# Antibody mutations against a thioesterase domain-containing protein from Pseudomonadota

Target sequence: MDIPQGFRPLFRSSPFFDLLGPFYYRENSEGFTVGIRVEEKHTNARGIAHGGLFMALADIALGYNAAFSKDPPLKLVTTTMTTDFAGSAKIGDWLEAAVDIQKTGSRLVFANTYISAGEERVVRASASFLVLS

Starting antibody Fv, numbered sequentially along each chain: VH: DVQLQESGPSLVKPSQTLSLTCSVTGDSITYDEWSWIRKFPGNRLEYMGYVSGSGSAYYNPSLKSRISITRDTSKNQYYLDLNSVTTEDTATYYCANLLKGYWGQGTLVTVSA VL: DIVLTQSPATLSVTPGNSVSLSCRASQSVRFFLHWYQQKSHESPRLLIKYSYERESGIPSRFRGRGRGTRFRLSINSVETEDFGMYFCQQSKSQTSTFGGGTKLEIK

The two are predicted to dock like this:
């Protein structure tokens, strides 16, 4: 299992993330990129990465970047997430979700991501979040 | 239900290699970062290094010339080797997963002639 | 290496009073700063991770604050079980470091 340079185990865990994981992150100037290696447990009946894996990766990346865009971190709930599956991934592919925070308002956060498999963008996702307090 | 247990000698002579084993139950060492930390007399903690999920190891620069951290995923164990010890290496040694807050009980290793 | 400097070295407090412990980093660790408690003859116990997040089972009287280079651990209404050593630890760099510790003792 070869993890790209600069990635470390994701700094948060939960039973759901542990089941799908391990997830990884790489810090950048404004946030972090979330990554995962496609394994057999992530595949659909045709043996390619399940659409649900991309949704989980997008949710983690968008949500955590939105929360940590402020100090102290925001408490958020996801109100909407849209995921467009433009390509596919296979066992052994490294997936990365880099996040673009479009706006952090007093009540709503808007964020976007492209998930790449290697150098190819395969999924587009966006989300909005309600700020709780 | 996750346990980490250090094992190894409690007494090591100067110039020898200190070798410890961490046995992990209730979680797999295939993932995460698995660390060694030591506590000196006087309550100072020192981070020694870790082995990653890929099997790569990373070390405190002050120890880099004499430390080795390895693992055996089939036994769910990881190891510390510290070469050329002196009395200044006398400490309580802990294995830990810092991300998840798991710590072993610690083992006192005395370096004495 | 990122050096963590804790102050004060010793803090004496009467149970029921509140205290604040300081940790300064030699360079920014963003939110990658954690707090541990260690009582005599026990392993370190994680209290606060990522500057703000109490670990499961940690009483609400423990609160963390800070980002960048300046961090504090507050203990409101100190209880007799709280006496012991407190360490900060950073995970920003590849290899971690610990602060020198603050001893919390009964006044």
């Amino acid at each position: 299992m070869d993890i790209p340079q600069g990635f470390r185990p994701l700094f948060r865990s939960s039973p759901f993330f542990d089941l799908l994981g391990p997830f990884y992150y790489r810090e950048n100037s404004e946030g972090f990129t979330v990554g995962i290696r496609v394994e057999e447990k992530h595949t659909n009946a045709r043996g390619i990465a399940h659409g649900g894996l991309f949704m989980a990766l997008a949710d983690i990346a968008l949500g955590y970047n939105a929360a940590f865009s402020k100090d102290p971190p925001l408490k958020l709930v996801t109100t909407t997430m849209t995921t467009d599956f433009a390509g596919s991934a296979k066992i052994g592919d490294w997936l990365e979700a880099a996040v673009d925070i479009q706006k952090t308002g007093s009540r709503l956060v808007f964020a976007n991501t492209y998930i790449s498999a290697g150098e190819e963008r395969v999924v587009r996702a966006s989300a909005s979040f309600l700020v709780l307090s | 239900d996750v346990q980490l247990q250090e094992s190894g000698p409690s007494l090591v002579k100067p110039s020898q290699t200190l070798s410890l084993t961490c046995s992990v139950t209730g979680d797999s060492i295939t993932y995460d970062e698995w660390s060694w930390i030591r506590k000196f007399p006087g309550n100072r903690l020192e981070y020694m290094g870790y082995v990653s999920g890929s099997g790569s190891a990373y070390y405190n620069p002050s120890l880099k010339s004499r430390i080795s951290i390895t693992r055996d995923t089939s036994k769910n164990q990881y190891y510390l080797d510290l070469n050329s010890v002196t009395t200044e290496d006398t400490a309580t040694y802990y294995c830990a997963n810092l991300l998840k807050g798991y710590w072993g009980q610690g083992t006192l290793v005395t370096v004495s002639a | 290496d990122i050096v963590l400097t804790q102050s004060p070295a010793t803090l004496s407090v009467t149970p029921g009073n509140s205290v604040s412990l300081s940790c300064r980093a030699s360079q920014s660790v963003r939110f990658f700063l954690h707090w541990y408690q260690q009582k005599s003859h026990e392993s370190p116990r994680l209290l606060i991770k990522y500057s703000y997040e109490r670990e499961s089972g940690i009483p609400s009287r423990f609160r963390g604050r800070g980002r960048g280079t300046r961090f504090r651990l507050s203990i409101n209404s100190v209880e007799t079980e709280d006496f012991g050593m407190y360490f900060c630890q950073q995970s920003k760099s590849q290899t971690s470091t610990f602060g020198g510790g603050t001893k919390l003792e009964i006044k």

All structures and binding effects described here are computed, and none has been measured.

## Heavy-chain Y31R

What happens when arginine replaces this CDR-H1 tyrosine?

Prediction: The candidate ranks better than the start and becomes the working design. Y31 rests against target P22, whereas R31 finds no lasting partner, and light-chain S93 loses its backbone hydrogen bond to target R8. These contacts do not explain the gain.

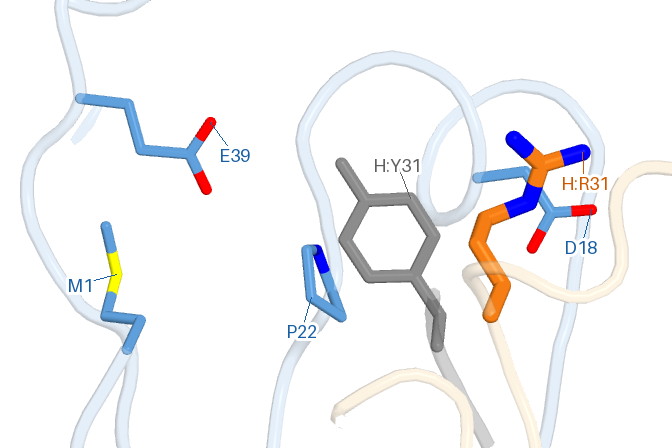
Heavy-chain Y31R with target D18 and P22, showing the old side chain in gray, the new one in orange and target residues in blue. Throughout, dashed lines are the polar contacts of just the one model drawn; some don't hold up in repeat predictions, and the text doesn't count them.

## Heavy-chain R31Y and light-chain Q94R

How does the design fare with the tyrosine restored and an arginine added to CDR-L3?

Prediction: Binding is weaker, so neither mutation is kept. Y31 recovers its contact with target P22. Light-chain Q94 only grazes target R8, while R94 hydrogen-bonds to the backbone of target F7 but brings a positive charge close to R8. Repulsion may contribute, although the candidate also undoes the previous gain.

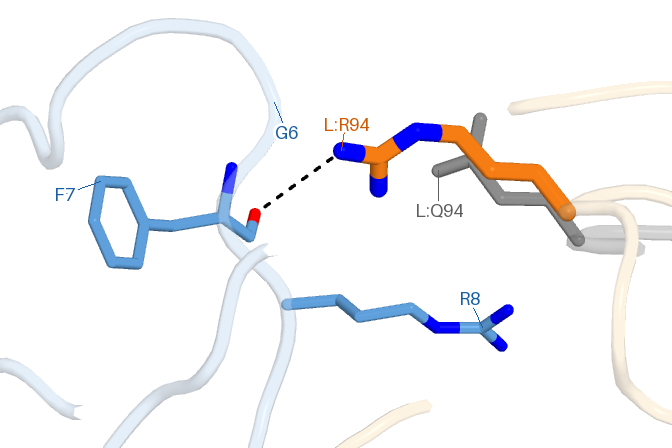
Light-chain Q94R with target G6, F7 and R8.

## Light-chain F31L, Y50K and Y52F

What follows from changing these aromatic residues in CDR-L1 and CDR-L2?

Prediction: The modelled interface deteriorates sharply, and the working design stands. Originally, F31 lies against target F11 and F68, while Y50 touches target F11 and R12 and hydrogen-bonds to the F11 backbone. Y52 covers target P72 and P73 and hydrogen-bonds to D71. The candidate cannot be placed reliably, so its contacts are unknown. Lysine near target R12 or the loss of Y52's hydroxyl could be costly, but no mutation can be singled out.

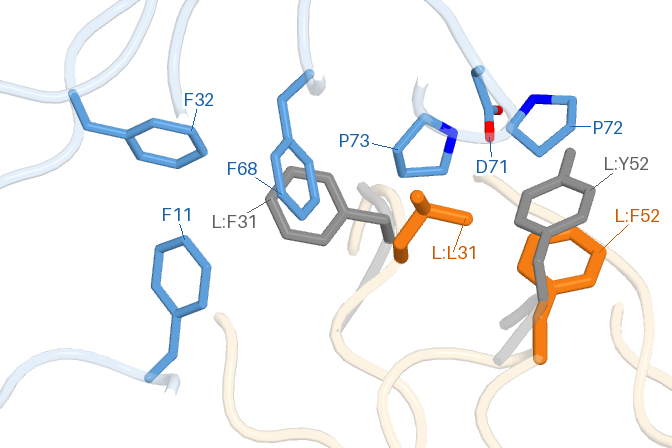
Light-chain Y52F and F31L with target F11, F32, F68, D71, P72 and P73.

## Light-chain R30M

What is the effect of a long, uncharged side chain at this CDR-L1 position?

Prediction: The candidate ranks worse, and R30 stays. Arginine forms a salt bridge with E27 on a target strand, but methionine makes no persistent contact. Light-chain F32 also loses touch with target E27. The likely cost is giving up an interaction without gaining a replacement.

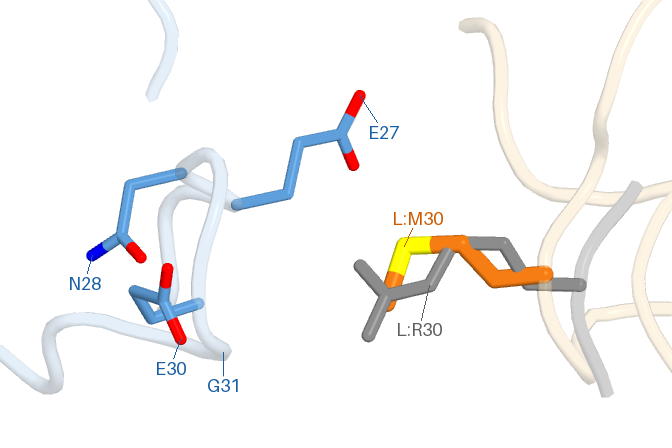
Light-chain R30M with target E27, N28, E30 and G31.

## Light-chain Y52S and K92W

How does a smaller residue in CDR-L2 combine with a bulkier one in CDR-L3?

Prediction: Binding is much weaker, and both mutations are dropped. In the working design, Y52 engages the target's D71–P73 loop and K92 forms a salt bridge with target E27. The candidate has no trustworthy bound arrangement. Serine lacks tyrosine's reach and flat surface, and tryptophan lacks lysine's charge, so either could be responsible.

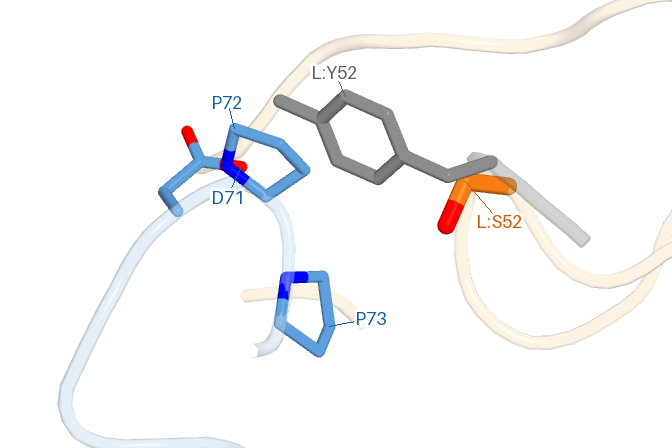
Light-chain Y52S with target D71, P72 and P73.

## Heavy-chain R31K and light-chain F31L and F32M

What results from exchanging one basic residue for another and making two CDR-L1 residues aliphatic?

Prediction: This combination ranks far worse and is set aside. Heavy-chain R31 has no stable partner to lose. Light-chain F31, however, meets target F11 and F68, and light-chain F32 meets target F11, Y25 and E27. Removing both rings may loosen the fit against this largely aromatic surface, though the modelled complex is too uncertain to show it.

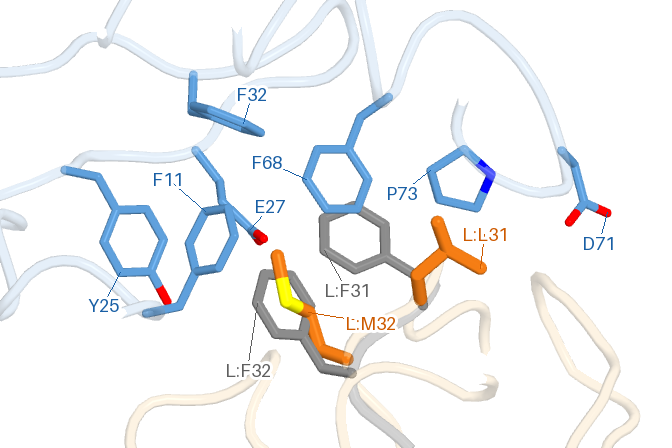
Light-chain F32M and F31L with target F11, Y25, E27, F32 and F68.

## Heavy-chain K100R and light-chain Q94H

What do arginine in CDR-H3 and histidine in CDR-L3 do together?

Prediction: The modelled interaction gets stronger, and both enter the working design. R100 preserves the salt bridge that K100 makes with D18 on a target helix. H94 settles against target R8, which Q94 only brushes. Elsewhere, heavy-chain R31 now forms a salt bridge with target D18, and light-chain F31 reaches target F32. Better charge pairing and a mostly neutral ring beside R8 could both help, but their shares cannot be separated.

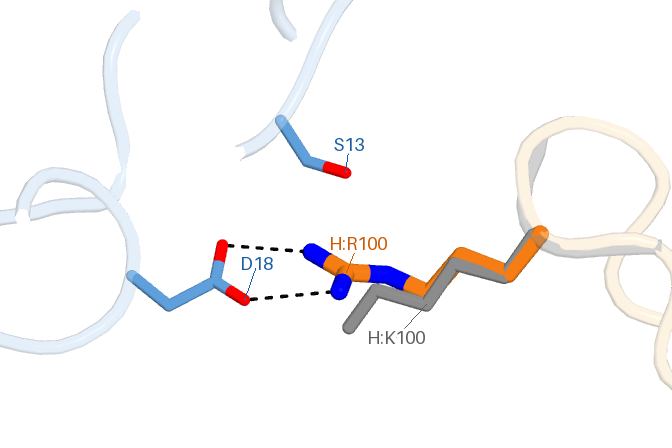
Heavy-chain K100R with target S13 and D18.

## Light-chain K92D

What does reversing the charge at this CDR-L3 position do?

Prediction: Binding is greatly reduced, so K92 remains. Lysine lies against target E27 and forms a salt bridge with it, while its backbone hydrogen-bonds to target R8. With aspartate, no dependable binding arrangement emerges. This lone mutation suggests that the charge pairing matters, since aspartate removes the attraction and would probably repel E27.

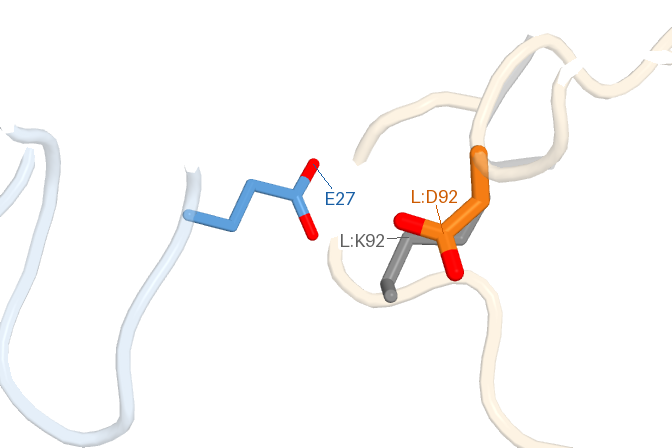
Light-chain K92D with target E27.

## Heavy-chain S54D and light-chain Y50F

How does the interface respond to an acid in CDR-H2 and the removal of a hydroxyl in CDR-L2?

Prediction: The modelled interface improves, and both mutations carry forward. S54 only skims target M1 and I3, whereas D54 makes firmer contact with I3. F50 gives up tyrosine's hydrogen bond to the target F11 backbone but still lies against F11 and R12. That bond appears dispensable in this pairing, although either mutation could supply the gain.

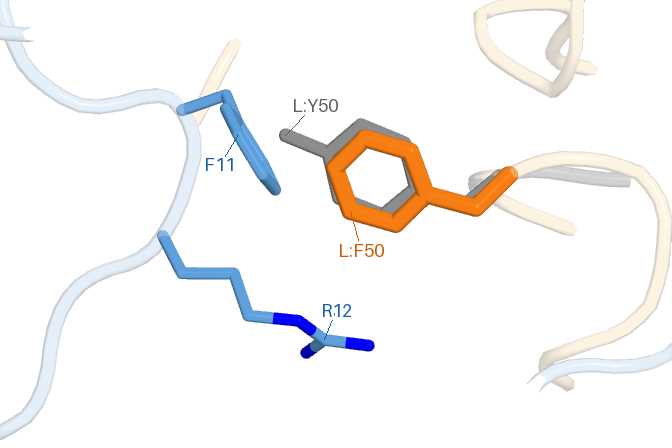
Light-chain Y50F with target F11 and R12.

## Heavy-chain E33L and L99F

What comes of leucine in CDR-H1 together with phenylalanine in CDR-H3?

Prediction: The modelled interaction gets far weaker, and the working design is unchanged. E33 forms a salt bridge with target R8 and touches P9, while L99 fits against target F11 and R12. The candidate's position on the target is unresolved. Leucine cannot replace the salt bridge, and phenylalanine may crowd the target loop, but neither effect is tested alone.

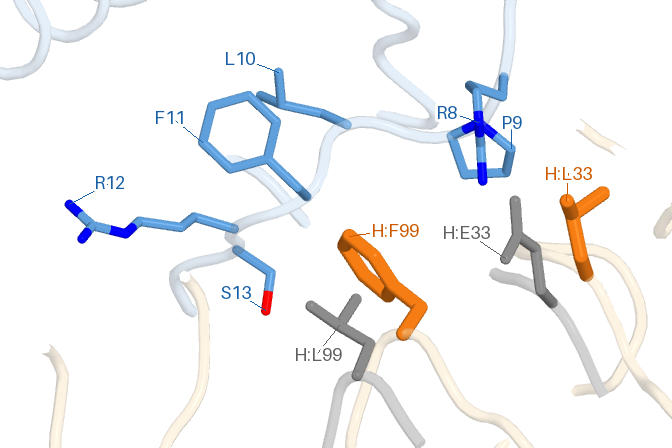
Heavy-chain L99F and E33L with target R8, P9, F11 and R12.

## Light-chain F31P

What happens when proline replaces this CDR-L1 phenylalanine?

Prediction: Binding is improved, and P31 joins the working design. F31 contacts target F11 and F68, whereas P31 contacts target F32 and F68. Neighbouring light-chain R30 leaves target E27, hydrogen-bonds to the backbones of target F68 and K70, and meets D71. Light-chain K92 fits less closely against target E27 but keeps its salt bridge. Proline restricts the backbone and may favor a loop shape that points light-chain position 30 toward these new partners.

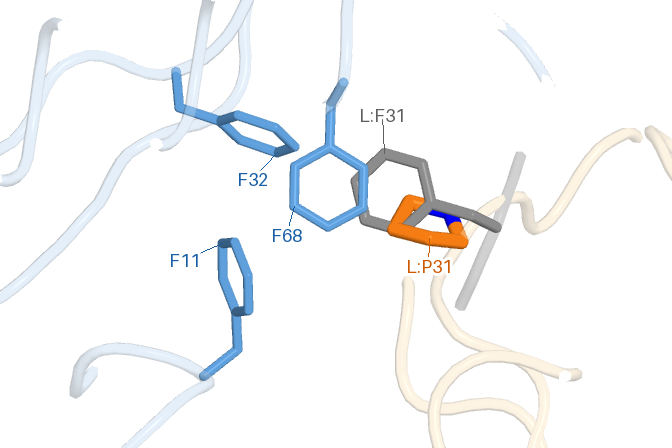
Light-chain F31P with target F11, F32 and F68.

## Heavy-chain D54I

How does a hydrophobic residue compare with aspartate at this CDR-H2 position?

Prediction: The candidate ranks worse, leaving D54 in place. Both residues touch target I3, but with isoleucine, heavy-chain S52 loses its contact with target P9. The branched side chain may disturb the local fit, which would offset any benefit from a hydrophobic pairing.

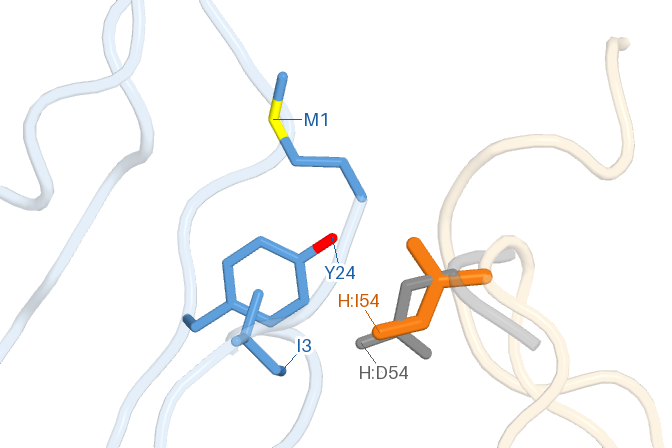
Heavy-chain D54I with target M1, I3 and Y24.

## Light-chain P31I

What changes when isoleucine takes the place of the CDR-L1 proline?

Prediction: Binding is weaker, and P31 is retained. Isoleucine keeps the contact with target F68 but trades target F32 for P73. Light-chain R30 returns to target E27, losing its hydrogen bond to the target K70 backbone and its salt bridge with target D71. This supports the inference that proline helps by positioning its neighbour.

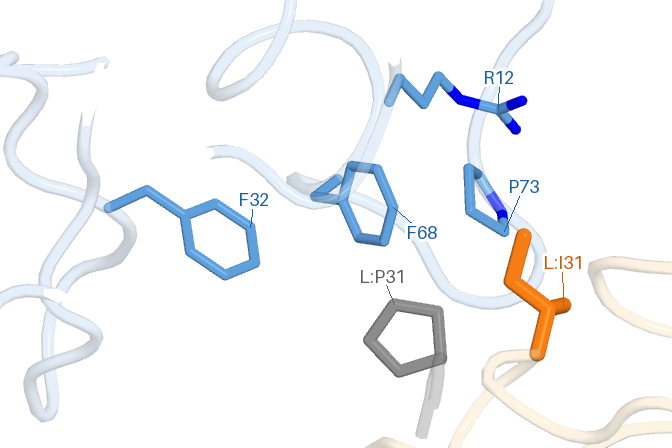
Light-chain P31I with target F32, F68 and P73.

## Light-chain R30Y, S51M and S91A

What is the outcome of a mutation in each light-chain CDR?

Prediction: The candidate ranks better and becomes the working design. Y30 gives up arginine's salt bridge with target D71 and its hydrogen bond to the F68 backbone, but lies against both residues and keeps the bond to the target K70 backbone. S51 has no consistent partner, and M51 only grazes target D71. A91 preserves the backbone hydrogen bond to target R8, which needs no serine hydroxyl. Light-chain Y52 also regains its hydrogen bond to target D71. A closer fit around this target loop is plausible, though the credit cannot be divided.

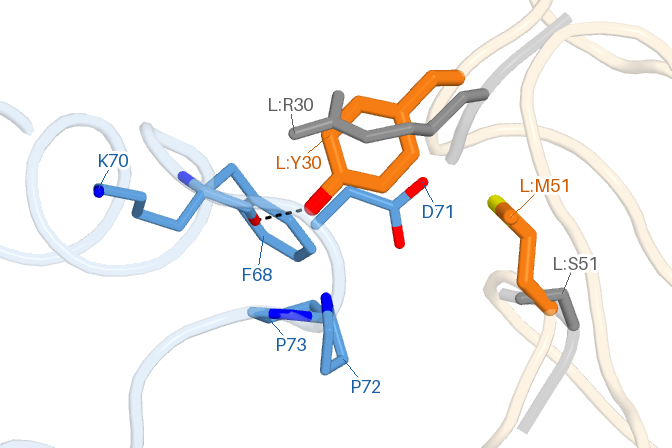
Light-chain R30Y and S51M with target F68, K70, D71, P72 and P73.

## Light-chain E53Q and H94D

What follows from removing an acid in CDR-L2 and adding one in CDR-L3?

Prediction: The modelled interface deteriorates severely, and neither mutation is adopted. E53 forms a salt bridge with target R12, and H94 rests against target R8. The candidate gives no credible complex to inspect. Glutamine removes the charge pairing, while aspartate might attract R8 but lacks histidine's ring. Either loss could account for the result.

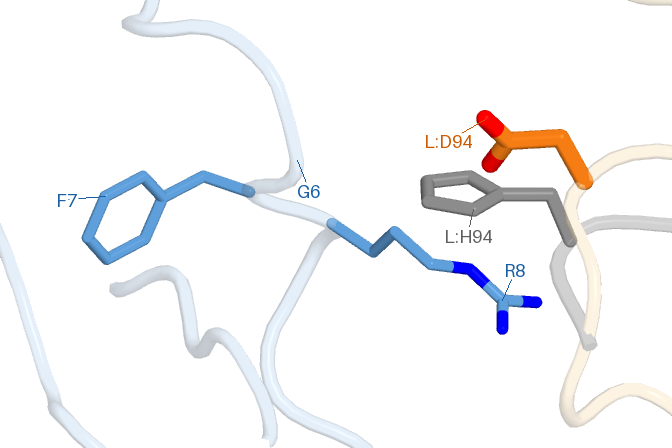
Light-chain H94D with target G6, F7 and R8.

## The resulting design

The best design overall carries heavy-chain Y31R, S54D and K100R and light-chain R30Y, F31P, Y50F, S51M, S91A and Q94H. It ranks far better than the start, and its interface is modelled with confidence.

Final sequence: VH: DVQLQESGPSLVKPSQTLSLTCSVTGDSITRDEWSWIRKFPGNRLEYMGYVSGDGSAYYNPSLKSRISITRDTSKNQYYLDLNSVTTEDTATYYCANLLRGYWGQGTLVTVSA VL: DIVLTQSPATLSVTPGNSVSLSCRASQSVYPFLHWYQQKSHESPRLLIKFMYERESGIPSRFRGRGRGTRFRLSINSVETEDFGMYFCQQAKSHTSTFGGGTKLEIK

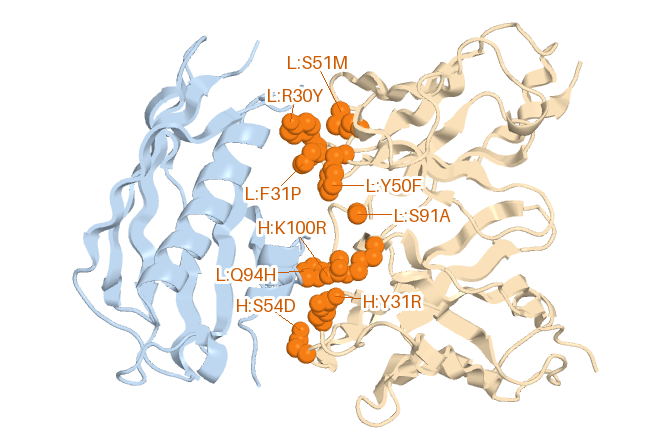
The final complex, with the target in pale blue, the binder in pale orange and side chains that differ from the start as orange spheres.

## What this target wants from a binder

The predictions favor complementary charges: heavy-chain E33 for target R8, light-chain E53 for target R12, heavy-chain R31 and R100 for target D18, and light-chain K92 for target E27. K92 has the clearest support, because it is changed in isolation.

Around target F11, they favor nonpolar side chains at heavy-chain L99 and light-chain F32 and F50. Target R8 also takes backbone hydrogen bonds from light-chain A91 and S93 and accommodates the ring of light-chain H94. Along target F68–P73, the favored arrangement is a rigid light-chain P31 with light-chain Y30 and Y52, whose side chains offer both flat surfaces and hydrogen bonding.

The predictions disfavor aspartate at light-chain 92, isoleucine at light-chain 31 or heavy-chain 54, and methionine in place of light-chain R30. Evidence from combined mutations is less specific, but it argues against a positive charge beside target R8, removing the acids that face target R8 and R12, or stripping several aromatic contacts at once.